Biochemist: The target is a DUF1330 domain-containing protein from Bacteroidota: MNGNKTFLIVNAVPNMDDMASFQSYLSQIVGIFKQYGGSDFQRFKTVEQIMGQGGIKASAIVEFPNTDAIHQMYASEEFNALNDLRKKAYKQEVDLMICEAL

The starting nanobody, numbered sequentially rather than by an antibody scheme, is: QVQLVESGGGMVQPGGSLRLSCAASGFTFSDYIDSWVRRAPGKGPEWVSVIDSAFDSTSYADSVEGRFTISRDNAKNTLYLQMNSLKPEDTALYYCARLVFDSNDAIDYWGQGTQVTVSS

Predicted structure:
Amino acid sequence: MNGNKTFLIVNAVPNMDDMASFQSYLSQIVGIFKQYGGSDFQRFKTVEQIMGQGGIKASAIVEFPNTDAIHQMYASEEFNALNDLRKKAYKQEVDLMICEAL
Amino acid sequence: QVQLVESGGGMVQPGGSLRLSCAASGFTFSDYIDSWVRRAPGKGPEWVSVIDSAFDSTSYADSVEGRFTISRDNAKNTLYLQMNSLKPEDTALYYCARLVFDSNDAIDYWGQGTQVTVSS
Repeated sequence: MNGNKTFLIVNAVPNMDDMASFQSYLSQIVGIFKQYGGSDFQRFKTVEQIMGQGGIKASAIVEFPNTDAIHQMYASEEFNALNDLRKKAYKQEVDLMICEAL
Repeated sequence: QVQLVESGGGMVQPGGSLRLSCAASGFTFSDYIDSWVRRAPGKGPEWVSVIDSAFDSTSYADSVEGRFTISRDNAKNTLYLQMNSLKPEDTALYYCARLVFDSNDAIDYWGQGTQVTVSS
């Protein structure tokens, strides 16, 4: 629907054992988000797990124009060129979720 | 114009101490990650320590934990690395780096580096 905002929501566990890869990935991925219309990038650190299984240490939210923009980014050469770096930057596979505001 | 300038490197004997400084100027953003990165001869970059200003947290590479301390003086906009119990393997060119987040960009700034030499 035209009134619902679209977001990419990211949940992750940064790899503190390879901080070079982590910082290098972050420095590149935000530009790729912007290239596909991403804006209002915000990142969060888990300070305390109150309920649930836990494990997520970092989260981010990025607004996109629509779900097609996120699909185009995910399929793009430049996003997929970072696949190996992303694997080094995080302890586990990053959660990427396409979400709509309710 | 944003800038990072390292200083405090030099030659020191094993077991000695040095304090590196990184003067930051021109930055207006409040969400950034500061770090020290070193390049030893013939080696790739090694992240030494990270301080995340937004989350007030620090972390260290295993090879330096317990010997090195990262800190920041917000009034002087200066990042420090206190290096104690120095070893020959700590010999490297040390860079400070700042990854800055604003709502639309993440930009990685680097200094020019300061040489630390630990000779036996």

Structural biologist: All the structures and binding outcomes here are computed predictions, not measurements.

Biochemist: What does L to R at position 99 of the binder do?

Structural biologist: L99, in CDR3, rests against the target's helical Q23, L26 and S27. Computed binding goes down. No reliable pose emerges, but a long, charged side chain probably suits this spot poorly.

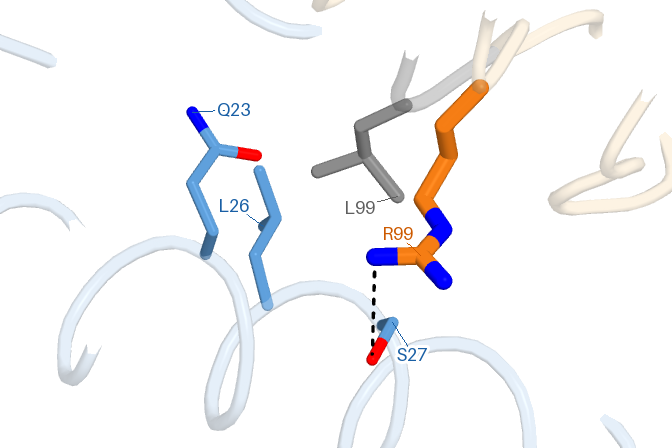
L to R at position 99, with the old side chain gray, the new one orange, and target Q23, L26 and S27 blue. Throughout, dashed lines are the polar contacts of just the one model drawn; the description keeps to bonds found in a majority of the models.

Biochemist: And D to K at position 52, with N to P at position 104?

Structural biologist: D52 in CDR2 forms a salt bridge with target R43, and N104 in CDR3 hydrogen-bonds to the backbone of target D40. The pair is predicted to diminish binding, and the pose is uncertain. Lysine may repel R43, and proline cannot donate a hydrogen bond, so either could be responsible.

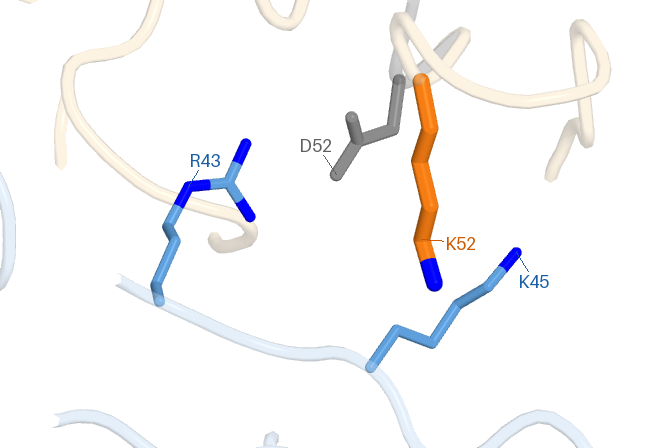
D to K at position 52, overlaid on the earlier pose, near target R43 and K45.

Biochemist: What about I to T at position 33?

Structural biologist: I33, in CDR1, touches target F22. Computed binding holds roughly steady, so the starting design remains the incumbent. Threonine meets target Q23 instead, while binder D52 loses its salt bridge and F101 leaves target F41. The contacts don't explain why those losses are tolerated.

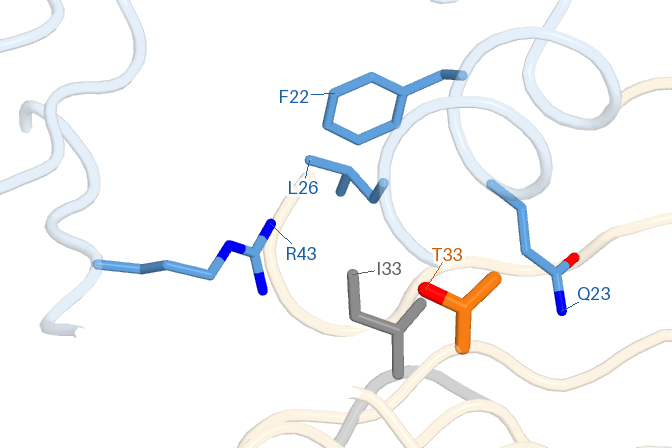
I to T at position 33, with target F22, Q23, L26 and R43.

Biochemist: F to Y at position 101, plus S to D at position 103?

Structural biologist: In CDR3, F101 lies against target L26, F41 and R43, and S103 pairs backbone to backbone with target D40 and F41. Computed binding drops, with no dependable pose. The hydroxyl may disturb a greasy patch, or aspartate may repel D40.

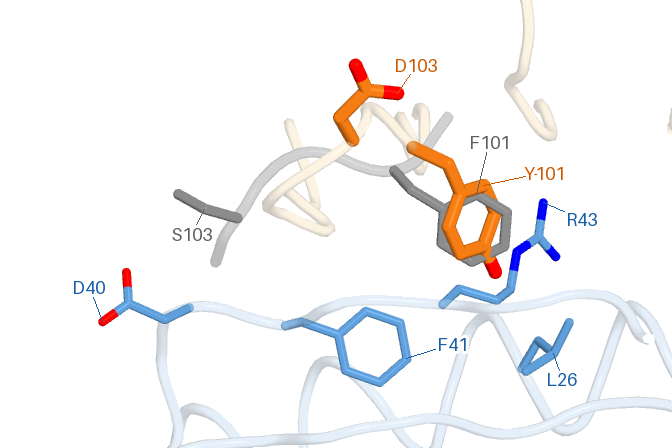
F to Y at position 101 and S to D at position 103, with target L26, D40, F41 and R43.

Biochemist: How does F to L at position 55 fare?

Structural biologist: F55, in CDR2, leans on target K45. The substitution is predicted to boost binding and is carried forward. Leucine keeps K45 and adds target P14, M16 and F22, while binder F101 gains target V30. The smaller side chain seems to fit this nonpolar patch better.

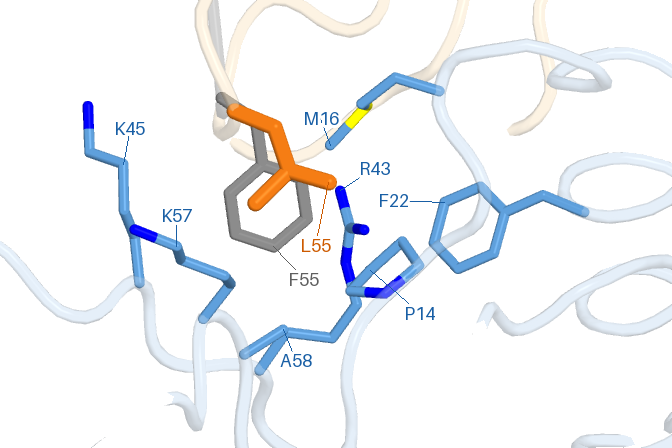
F to L at position 55, with the old binder overlaid on the new pose, near target P14, M16, F22 and K45.

Biochemist: And D to W at position 52?

Structural biologist: The incumbent's D52 pairs with target R43. Computed binding goes down, and the variant cannot be placed with confidence. Losing the charge and adding bulk are both plausible causes.

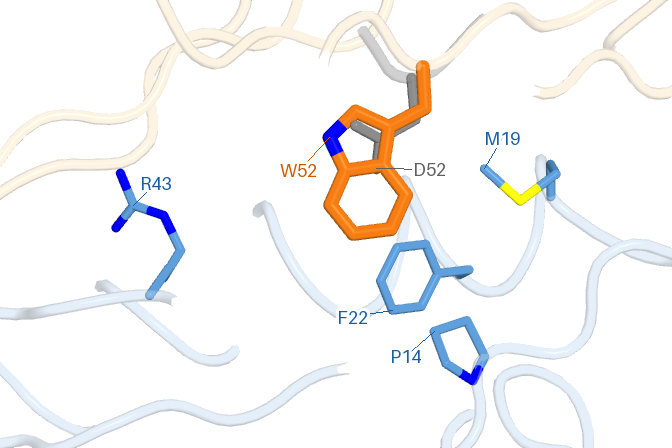
D to W at position 52, with target P14, M19, F22 and R43.

Biochemist: What happens with F to L at position 101?

Structural biologist: F101 now contacts target L26, V30, F41 and R43. Predicted binding is about unchanged, so phenylalanine stays. Leucine retains L26 and R43, and binder A106 picks up target S27, suggesting that a smaller hydrophobe can suffice.

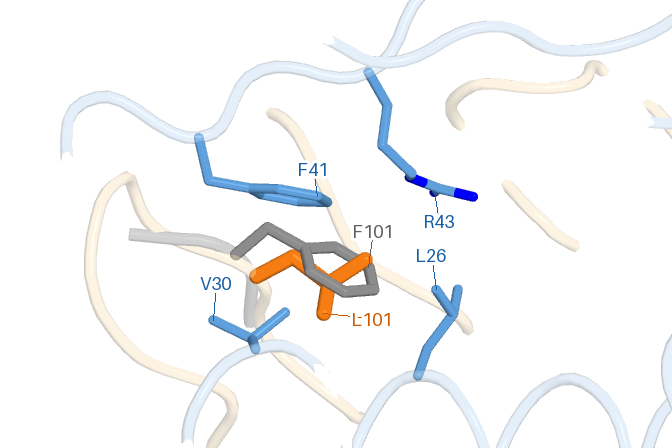
F to L at position 101, among target L26, V30, F41 and R43.

Biochemist: D to E at position 52, together with D to Y at position 108?

Structural biologist: D52 bridges to target R43, and D108 in CDR3 hydrogen-bonds to target Q23. Computed binding goes up sharply, making this variant the incumbent. E52 keeps the bridge and reaches target M19. Y108 keeps the hydrogen bond and lies against Q23 and S27, although binder W47 loses target A20. Both substitutions apparently add packing while preserving a polar contact, but this variant cannot divide the credit.

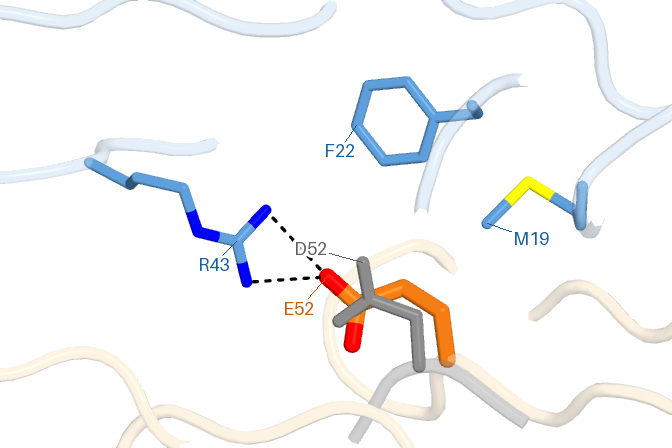
D to E at position 52, with target M19, F22 and R43.

Biochemist: What about S to M at position 59 and Y to L at position 108?

Structural biologist: S59, in CDR2, touches target M19 and hydrogen-bonds to its backbone, while Y108 covers target Q23 and S27. Computed binding falls steeply. M59 still touches M19 but loses the bond, and L108 has no lasting contact. Either loss could matter.

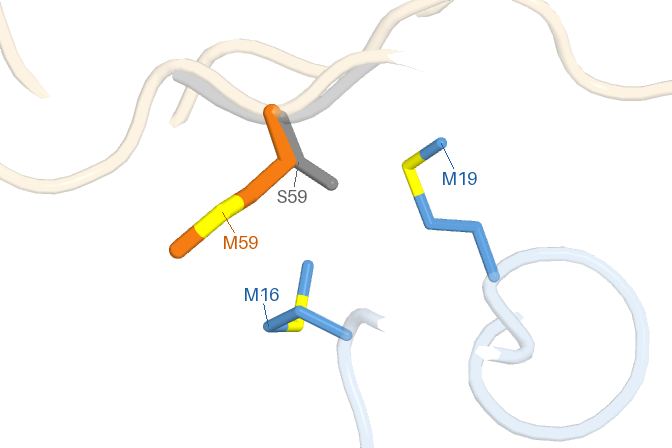
S to M at position 59, with the old binder overlaid on the new pose, near target M16 and M19.

Biochemist: And A to P at position 54, with Y to E at position 108?

Structural biologist: The backbone of A54, in CDR2, hydrogen-bonds to target K45, and Y108 engages target Q23 and S27. This variant is predicted to diminish binding greatly. Neither new residue holds a steady contact, and a new salt bridge from binder E52 to K45 apparently cannot compensate.

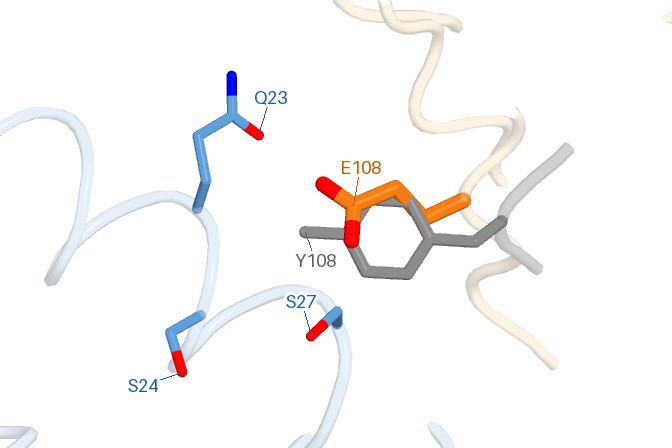
Y to E at position 108, with target Q23, S24 and S27.

Biochemist: S to D at position 35, plus L to Y at position 55?

Structural biologist: S35, in CDR1, only grazes target Q23, while L55 sits against target P14, M16 and F22. Computed binding goes far down. D35 contacts and hydrogen-bonds to Q23, and Y55 trades F22 for target K45. Burying a charge may be costly, or position 55 may again be a poor fit for a ring.

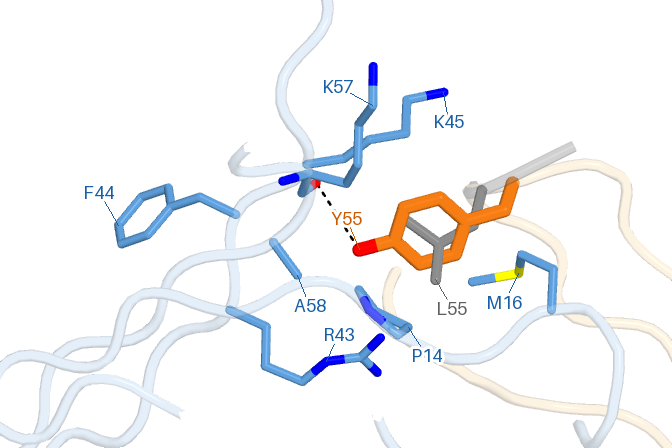
L to Y at position 55, near target P14, M16 and K45.

Biochemist: What does L to T at position 99 do?

Structural biologist: The incumbent's L99 touches target Q23 and S27. A large loss of binding is predicted. Threonine hydrogen-bonds to both, but binder Y108 loses its contacts with them. Given the arginine result too, this position seems to need nonpolar packing, perhaps partly to support the tyrosine.

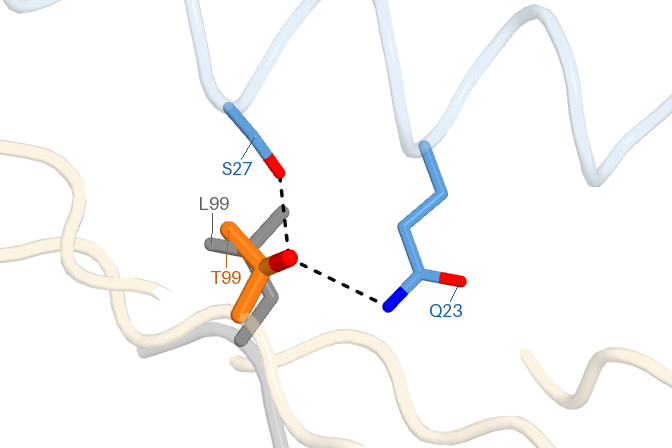
L to T at position 99, with target Q23 and S27.

Biochemist: And S to A at position 57?

Structural biologist: S57, in CDR2, contacts target M16. Computed binding goes up, and alanine joins the incumbent. It touches both M16 and M19, and these methionines probably prefer a neighbour without a hydroxyl. Binder W47 also regains target A20, while L55 and F101 let go of target P14 and V30, respectively.

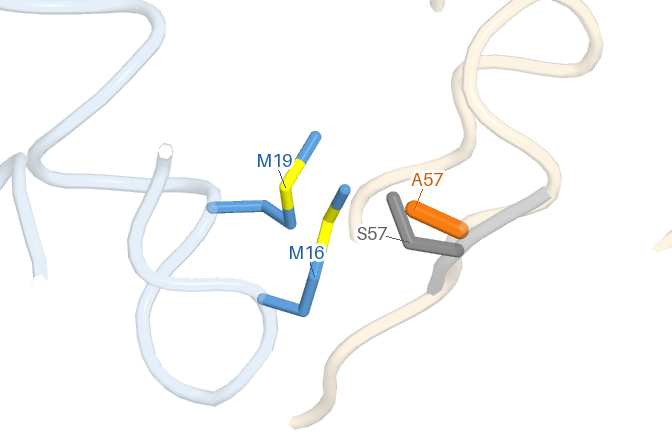
S to A at position 57, beside target M16 and M19.

Biochemist: How about S to G at position 103?

Structural biologist: S103 makes backbone hydrogen bonds with target D40 and F41 and also presses against D40. Glycine is predicted to boost binding and is kept. The backbone bonds survive, binder F101 regains target V30, and binder D105 adds packing against target K34. Removing the side chain may let the loop settle closer.

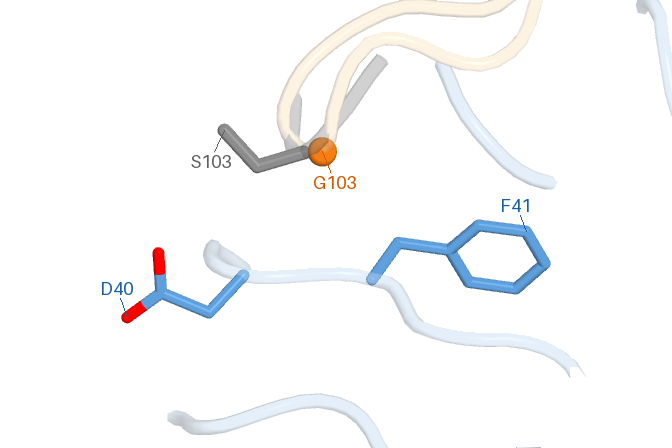
S to G at position 103, with target D40 and F41.

Biochemist: Y to I at position 108?

Structural biologist: Y108 lies on target Q23 and S27, hydrogen-bonding to Q23. Computed binding goes down sharply. Isoleucine keeps only S27, and binder L55 and A57 lose target F22 and M19, respectively. This lone substitution points to tyrosine's importance, probably because it offers both a broad surface and a hydrogen bond.

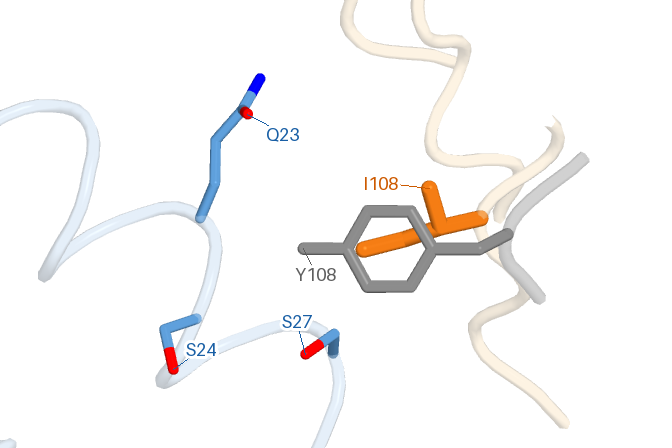
Y to I at position 108, with target Q23, S24 and S27.

Biochemist: And T to A at position 58, with Y to D at position 108?

Structural biologist: T58, in CDR2, just brushes target M16 and M19, while Y108 holds target Q23 and S27. Predicted binding is much weaker. A58 stays peripheral and D108 hardly reaches the helix, so losing tyrosine is the likelier cause, though it isn't isolated here.

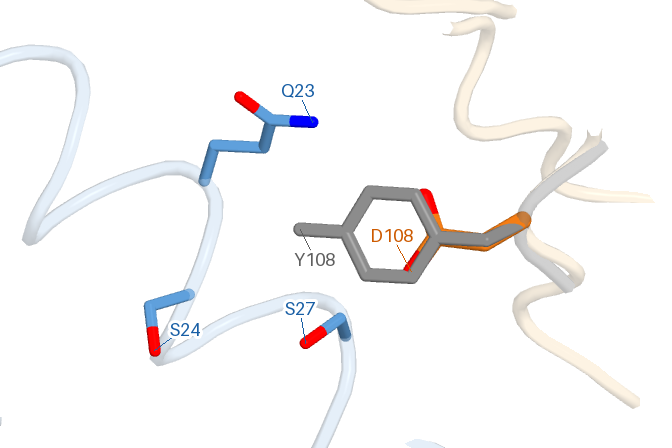
Y to D at position 108, with target Q23, S24 and S27.

Biochemist: What about D to Q at position 56?

Structural biologist: D56, in CDR2, makes only glancing contact with target K45. Computed binding stays about level, and the incumbent stands. Glutamine finds no consistent partner, suggesting that this side chain contributes little.

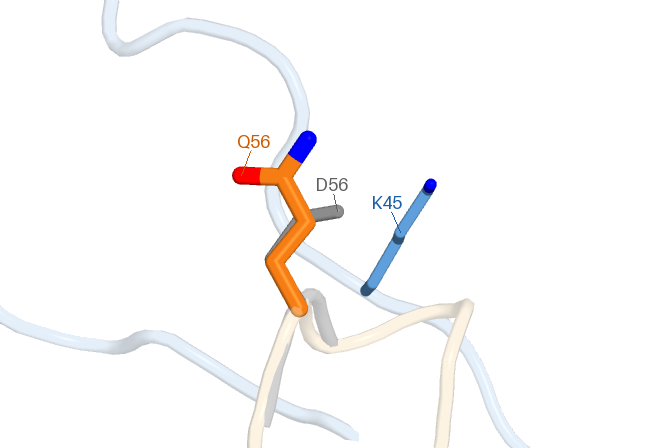
D to Q at position 56, near target K45.

Biochemist: Which design comes out best overall?

Structural biologist: The one carrying E52, L55, A57, G103 and Y108, which has a confidently modelled interface and far better computed binding than the start: QVQLVESGGGMVQPGGSLRLSCAASGFTFSDYIDSWVRRAPGKGPEWVSVIESALDATSYADSVEGRFTISRDNAKNTLYLQMNSLKPEDTALYYCARLVFDGNDAIYYWGQGTQVTVSS

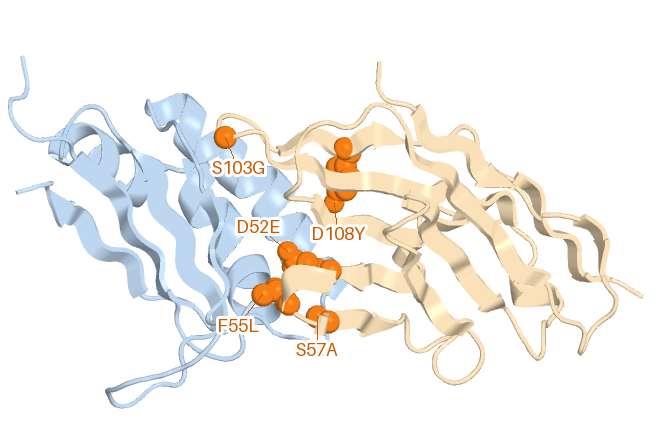
The final complex, with the target pale blue, the binder pale orange and the substituted side chains as orange spheres.

Biochemist: So what does this target want from a binder?

Structural biologist: Along the target helix from Q23 to V30, the predictions favor leucine at binder position 99, tyrosine at 108 and a hydrophobe, phenylalanine or leucine, at 101. Around target M16, M19 and F22, they favor modest nonpolar side chains such as L55 and A57, with binder I33, W47 and V50 packing nearby.

The best model pairs binder D31 and E52 with target R43, and binder D105 with target K34. Target D40 and F41 are held through their backbone, where glycine at binder position 103 does best of the residues tried.

The predictions argue against replacing Y108, putting arginine or threonine at 99, or putting tryptophan at 52, and less directly against lysine at 52 or tyrosine at 55. They favor added packing that preserves existing polar contacts over new hydrogen bonds gained at the expense of packing.